Scientist: The target is stigma-specific STIG1-like protein 1, from flowering plants, possibly just one domain of it.

Its sequence is MYILHESEEPSSLRGASRFLAQHKPKIQLSCNKLPRICRSKGSPGPDCCKKKCVNVSTDRLNCGMCGNKCKYSQICCQGKCINPSFDKRNCGGCSKRCKKGEFCSYGMCNYA

Our 63-residue minibinder starts as SLEELYDKREFFQQAIRITQRQIRRLPKGSAKAARRRRMLERILRKLKRELRQVRREIRRALQ

This is the structural model for those sequences.
Amino acid sequence: MYILHESEEPSSLRGASRFLAQHKPKIQLSCNKLPRICRSKGSPGPDCCKKKCVNVSTDRLNCGMCGNKCKYSQICCQGKCINPSFDKRNCGGCSKRCKKGEFCSYGMCNYA
Amino acid sequence: SLEELYDKREFFQQAIRITQRQIRRLPKGSAKAARRRRMLERILRKLKRELRQVRREIRRALQ
């Protein structure tokens, strides 16, 4: 394994380029080098954290930004750590708002 | 880990406070409110058991 400069070109470009491609170590591309791979099909999310594609809007380990881990019993909703057990705007899951005058108890909206 | 235990303790403490407030806000004199009160009291007892267990786990971790 060796560190590559921006491509190194020998004096005979066509033949040497083919030889070097056959003998070059495999270049590992990660999203920190090529961020657009996180937007390609099959990607787990559009954001790049520690060379991994994630979605900071939903990933509880990277909620709102890389490395922001939600606490016990919290989930990540729209980039914010919330408790679905008693957050009335996210009761039992993201975007599950209780009606005015209700409260959230263990993920269920209850009439006051 | 100990940090996770502290987070768990904080959650149960907050859940207990919220549940107690919900019980206090129930209107008196209706069968519907009585059923809801019984449900919330069952939840409150479970929360208190869970908090006691977390406190024991913290004590063991600090030994």
């Amino acid at each position: 394994m060796y560190i590559l400069h921006e491509s190194e070109e020998p004096s005979s470009l066509r033949g040497a380029s083919r030889f070097l491609a056959q003998h070059k170590p495999k270049i590992q591309l990660s999203c920190n080098k090529l961020p657009r791979i996180c937007r390609s099909k099959g990607s787990p999310g559009p954001d790049c954290c520690k060379k991994k594609c994630v979605n900071v809007s939903t990933d509880r380990l990277n909620c709102g930004m890389c490395g922001n881990k939600c606490k016990y019993s919290q989930i990540c909703c729209q980039g914010k750590c919330i408790n679905p057990s008693f957050d009335k705007r996210n009761c039992g899951g993201c975007s599950k708002r209780c009606k005015k005058g209700e409260f959230c108890s263990y993920g269920m909206c209850n009439y006051a | 880990s100990l940090e996770e235990l502290y987070d768990k303790r904080e959650f149960f403490q907050q859940a207990i406070r919220i549940t107690q407030r919900q019980i206090r806000r129930l209107p008196k004199g209706s069968a519907k409110a009585a059923r809801r009160r019984r449900m919330l009291e069952r939840i409150l007892r479970k929360l208190k058991r869970e908090l006691r267990q977390v406190r024991r786990e913290i004590r063991r971790a600090l030994q």

What is the site like?

Colleague: It spans strands and loops, with aromatic residues including Tyr72, Phe86, Phe103, Tyr106 and Tyr111. All structures and binding effects here are computed, and none has been tested experimentally.

Scientist: What do Phe11→Thr and Gln22→Leu do in the binder's first helix?

Colleague: Predicted binding is reduced. Neither this variant nor the starting design docks convincingly, so contacts cannot explain the difference. The start remains the best design so far.

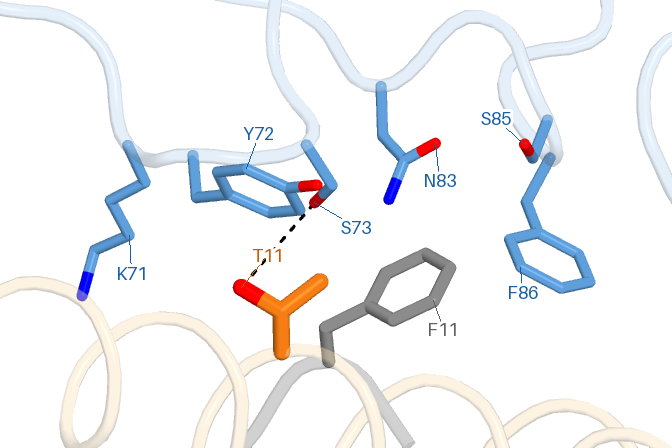
Phe11→Thr near target Lys71, Tyr72, Ser73 and Phe86, with the old side chain gray, the new one orange and target residues blue. Here and below, any dashes link polar atoms that lie close in one sampled model; the description keeps to bonds found in a majority of the models.

Scientist: And Phe11→Ala?

Colleague: It comes out ahead in the prediction and becomes the best design so far. The binder now has a defined placement, with Ala11 against the target's Tyr72. A small side chain may let the helix approach that ring more closely.

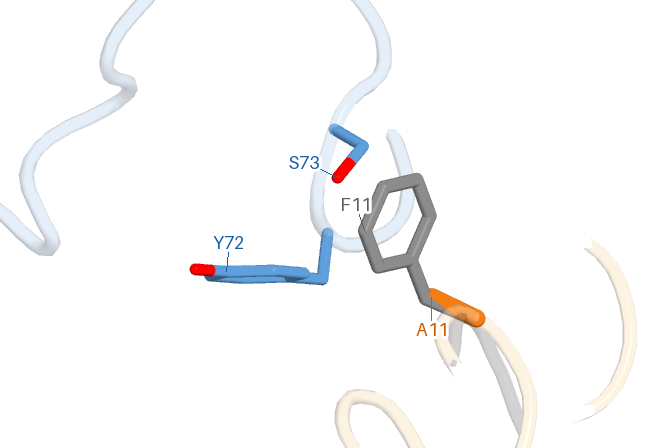
Phe11→Ala by target Tyr72 and Ser73, with the old binder overlaid on the new pose.

Scientist: What about Asp7→Ser in the first helix with Leu47→Phe in the second?

Colleague: Predicted affinity is much lower, so both are dropped. Asp7 lies against the target's Lys71 and hydrogen-bonds to the Tyr72 backbone, while Leu47 only grazes Tyr106. The variant has no reliable placement. Serine may be too short for that bond, but either replacement could be responsible.

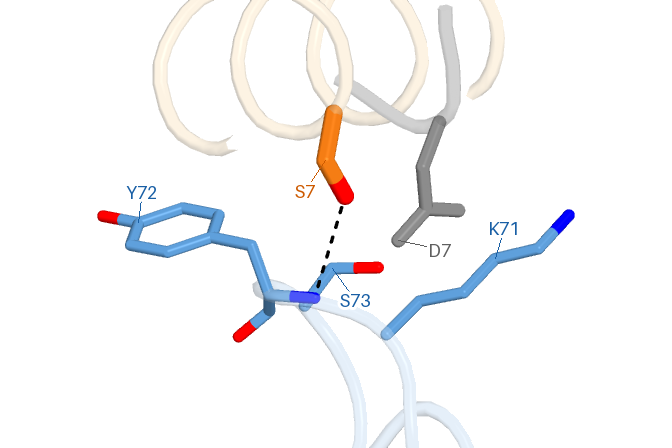
Asp7→Ser beside target Lys71, Tyr72 and Ser73.

Scientist: Glu4→Asp with Thr19→Val, both in the first helix?

Colleague: That variant falls far behind in the prediction. Glu4 forms a salt bridge with the target's Lys69, and Thr19 hydrogen-bonds to its Tyr106. Aspartate shortens the charge's reach, valine lacks the hydroxyl, and docking becomes uncertain. Neither is kept.

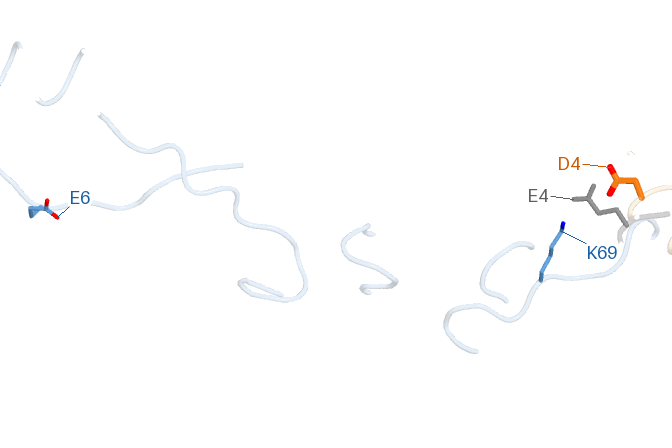
Glu4→Asp with target Glu6 and Lys69.

Scientist: What does Thr19→Val do alone?

Colleague: It is expected to reduce affinity sharply, and is also dropped. Even by itself it leaves the binder without a clear position. Valine is about threonine's size, which suggests that this arrangement depends on the hydroxyl's bond to Tyr106.

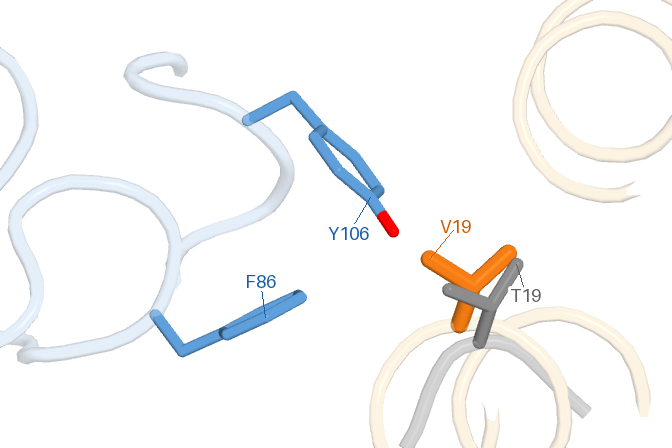
Thr19→Val near target Phe86 and Tyr106, with the variant overlaid on the earlier pose.

Scientist: How about Lys8→Tyr and Ala11→Leu?

Colleague: Predicted binding is greatly reduced, so Lys8 and Ala11 stay. Both rest on the target's Tyr72 from the first helix, and with the bulkier pair no dependable complex emerges. Crowding is plausible, given the earlier gain from shrinking position 11, though the two effects are not separated.

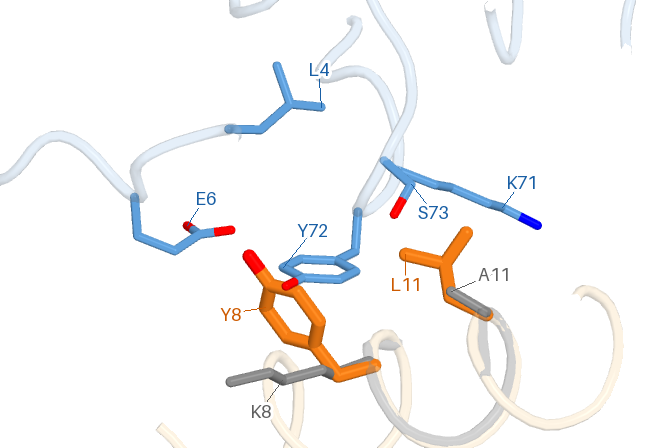
Lys8→Tyr and Ala11→Leu near target Lys71, Tyr72 and Ser73, with the variant overlaid on the earlier pose.

Scientist: Glu10→Asn in the first helix with Lys32→Arg in the second?

Colleague: Predicted binding is improved, and both join the best design so far. Position 10 has no lasting target contact either way. Lys32 has none either, whereas Arg32 brushes the target's Tyr111. Arginine's flat, charged end suits aromatic rings, but so light a touch hardly settles which replacement helps.

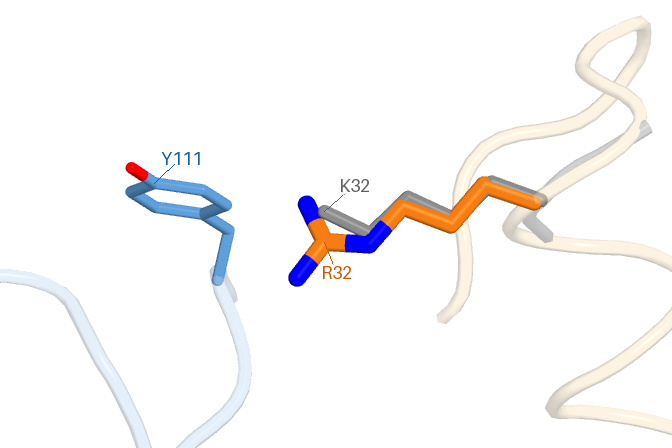
Lys32→Arg beside target Tyr111.

Scientist: And Asp7→Asn with Arg25→Tyr, in the first helix?

Colleague: Predicted affinity drops steeply, and both are discarded. Asp7 contacts the target's Lys71 and Tyr72, including the backbone hydrogen bond, while Arg25 skims Phe103 and Ala112. The variant finds no convincing fit. Losing a negative charge beside Lys71 could matter, but so could the new ring.

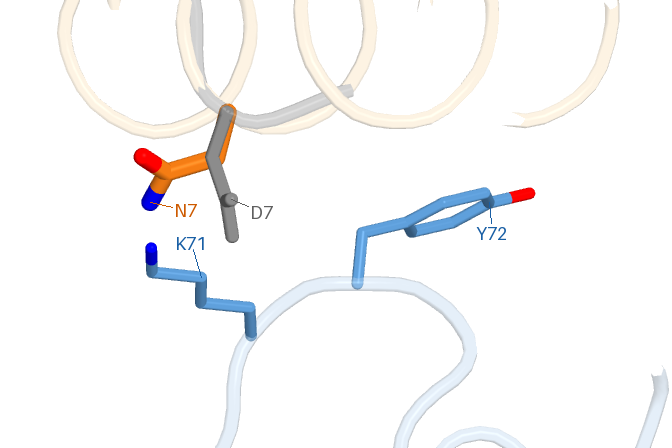
Asp7→Asn by target Lys71 and Tyr72, with the variant overlaid on the earlier pose.

Scientist: What about Leu47→Phe by itself?

Colleague: It comes out behind in the prediction, so leucine stays. Phe47 packs against the target's Phe86 and Tyr106, where leucine only grazes Tyr106, and binder Arg36 gains contact with Tyr111. However, Tyr106 loses both its hydrogen bond with Thr19 and its packing with Leu40. Those losses may outweigh the gains.

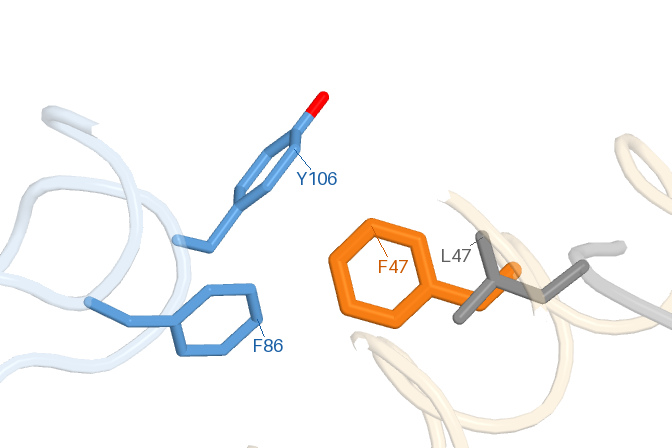
Leu47→Phe with target Phe86 and Tyr106.

Scientist: Glu50→Lys, further along the second helix?

Colleague: That is expected to enhance affinity, giving a new best design so far. Glu50 makes no persistent target contact, while Lys50 lies against the target's Leu4. Lysine's long hydrocarbon stem may suit leucine, though the charge reversal could also contribute.

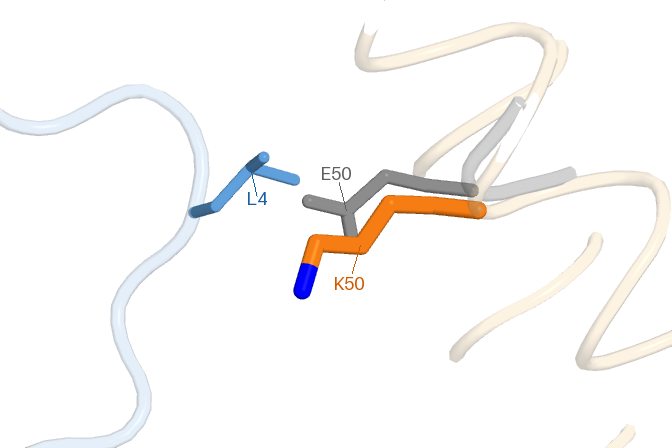
Glu50→Lys beside target Leu4.

Scientist: What happens with Lys46→Met and Leu47→Phe, neighbors in that helix?

Colleague: Predicted affinity is lower, and neither is retained. Position 46 has no stable target contact before or after. Phe47 sits more fully against Tyr106 than leucine does, but binder Ala15 loses the target's Phe86, and binder Met39 loses its Met108. Again, a local gain seems to cost packing elsewhere.

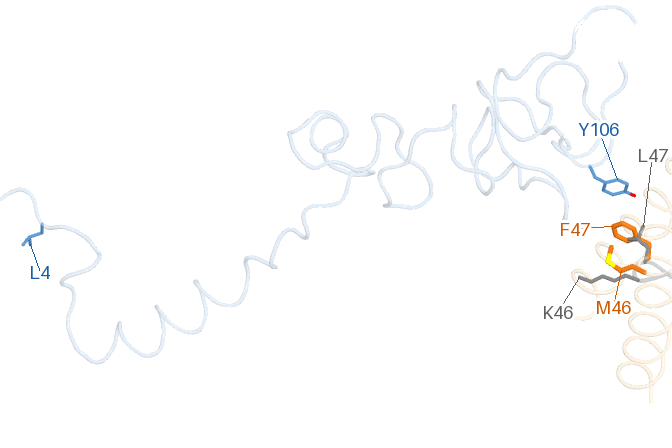
Lys46→Met and Leu47→Phe with target Leu4 and Tyr106.

Scientist: And Thr19→Asp with Leu47→Tyr?

Colleague: Predicted binding is strongly reduced, so both are left out. Thr19's hydrogen bond and Leu47's light touch both involve the target's Tyr106, and replacing them leaves the placement unresolved. A charge beside aromatic rings may be costly, as may tyrosine's bulk.

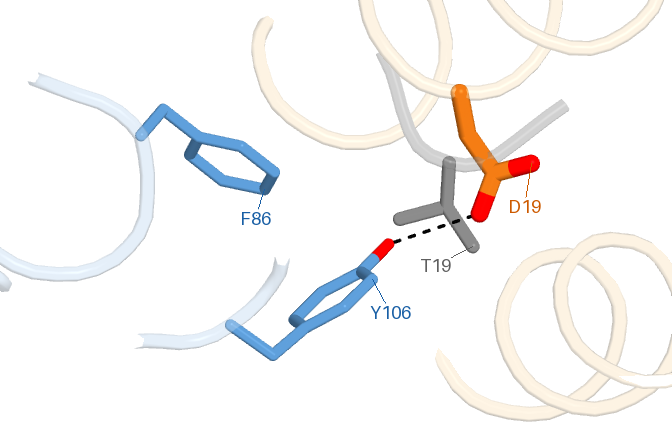
Thr19→Asp near target Phe86 and Tyr106.

Scientist: How does Arg36→Thr with Leu47→Phe fare, both in the second helix?

Colleague: It comes out ahead in the prediction and is now the best design so far. Arg36 lies against the target's Tyr111, whereas Thr36 hydrogen-bonds to that residue's backbone and packs against Phe103. Phe47 goes beyond leucine's light touch to engage Phe86 and Tyr106.

The binder also shifts. Its Leu26, Met39 and Leu40 gain contacts with the target's Ala112, Asn110 and Phe103, respectively. Ala11 leaves Tyr72, Thr19 loses its bond to Tyr106, and Gln22 stops packing against Ser105. The shorter threonine may allow an arrangement that accommodates Phe47, but Arg36→Thr is not tested alone.

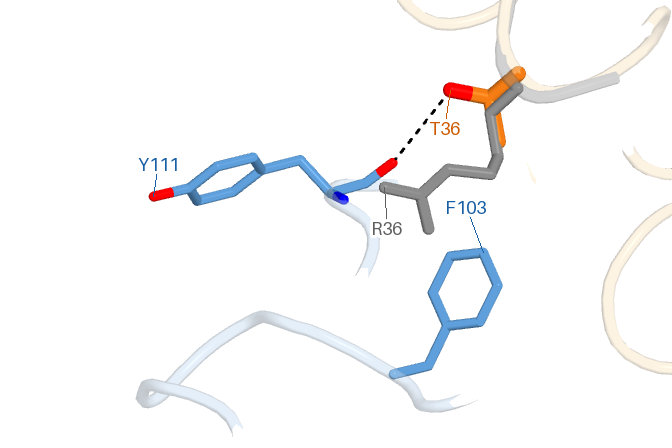
Arg36→Thr by target Phe103 and Tyr111, with the old binder overlaid on the new pose.

Scientist: What about Gln22→Val in the first helix and Met39→Gln in the second?

Colleague: They are expected to reduce affinity greatly, and neither is adopted. Gln22 rests on the target's Phe103 and hydrogen-bonds to Ser105 and the Cys104 backbone, while Met39 packs against Asn110. The variant has no trustworthy docking. Valine's side chain cannot make those bonds, a plausible cause, although Met39→Gln may share the blame.

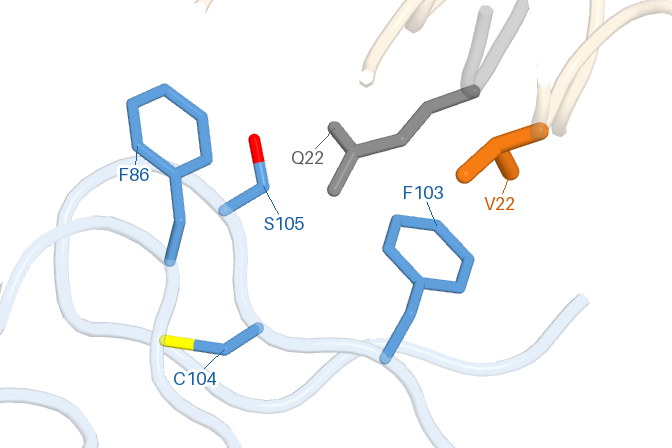
Gln22→Val with target Phe86, Phe103, Cys104 and Ser105.

Scientist: Phe12→His, in the first helix?

Colleague: Predicted binding is essentially unchanged, and Phe12 stays. Both side chains lie against the target's Tyr72, so a smaller, more polar ring seems to serve about as well.

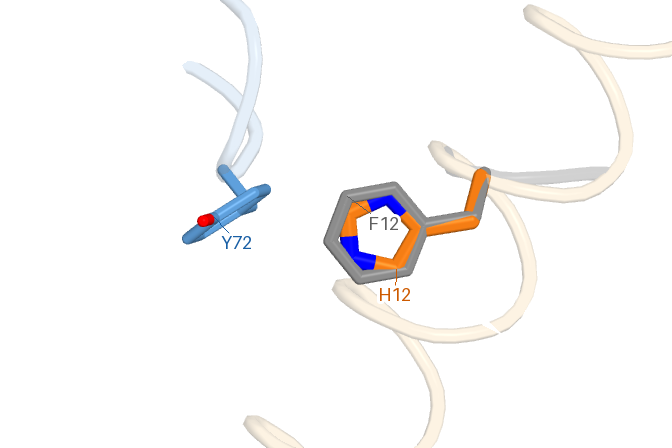
Phe12→His beside target Tyr72.

Scientist: And Thr19→Val in this design?

Colleague: Predicted affinity is about the same, so threonine remains. Thr19 now only brushes the target's Phe86, and valine packs against it. With the Tyr106 bond already gone, the hydroxyl appears dispensable, which could explain why this same replacement is so costly in the earlier arrangement.

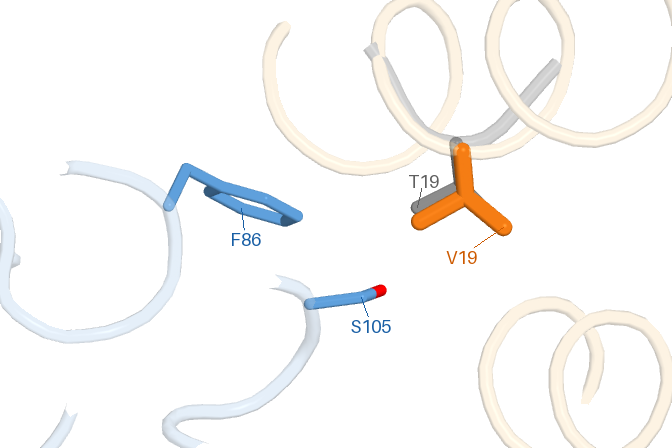
Thr19→Val near target Phe86 and Ser105.

Scientist: Which design is best overall?

Colleague: The one carrying Glu10→Asn, Phe11→Ala, Lys32→Arg, Arg36→Thr, Leu47→Phe and Glu50→Lys. Its predicted binding is far better than the start's, and its modeled interface is well defined.

Its sequence is SLEELYDKRNAFQQAIRITQRQIRRLPKGSARAARTRRMLERILRKFKRKLRQVRREIRRALQ

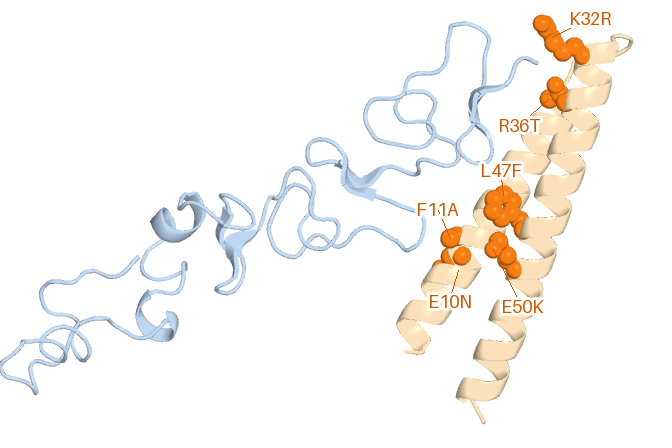
The final complex, with the target pale blue, the binder pale orange and side chains that differ from the start as orange spheres.

Scientist: So what does this target want from a binder?

Colleague: The predictions favor covering its aromatic residues while placing polar groups against its backbone. On the first helix, that means Asp7 hydrogen-bonding to the Tyr72 backbone beside Lys71, with Lys8's long stem and a ring at position 12 against Tyr72. Position 11 does best small. Nonpolar Ala15 and Ile18 cover Phe86, and Gln22's amide reaches Cys104 and Ser105.

In the binder's loop, Leu26 and Pro27 rest on the target's Ala112. On the second helix, Arg32 meets Tyr111, and the short, polar Thr36 bonds to its backbone. Thr36 and Leu40 cover Phe103, and Met39 lies against Asn110. Ile43, Lys46 and Phe47 surround Tyr106, with Lys46 adding a hydrogen bond and Phe47 also reaching Phe86.

The predictions argue against bulk at positions 8 and 11 and against replacing Asp7 or Gln22, though those warnings rest largely on paired replacements. Context matters too: Phe47 is favored only alongside Thr36, and Thr19's hydroxyl seems necessary only in the arrangement where it bonds to Tyr106.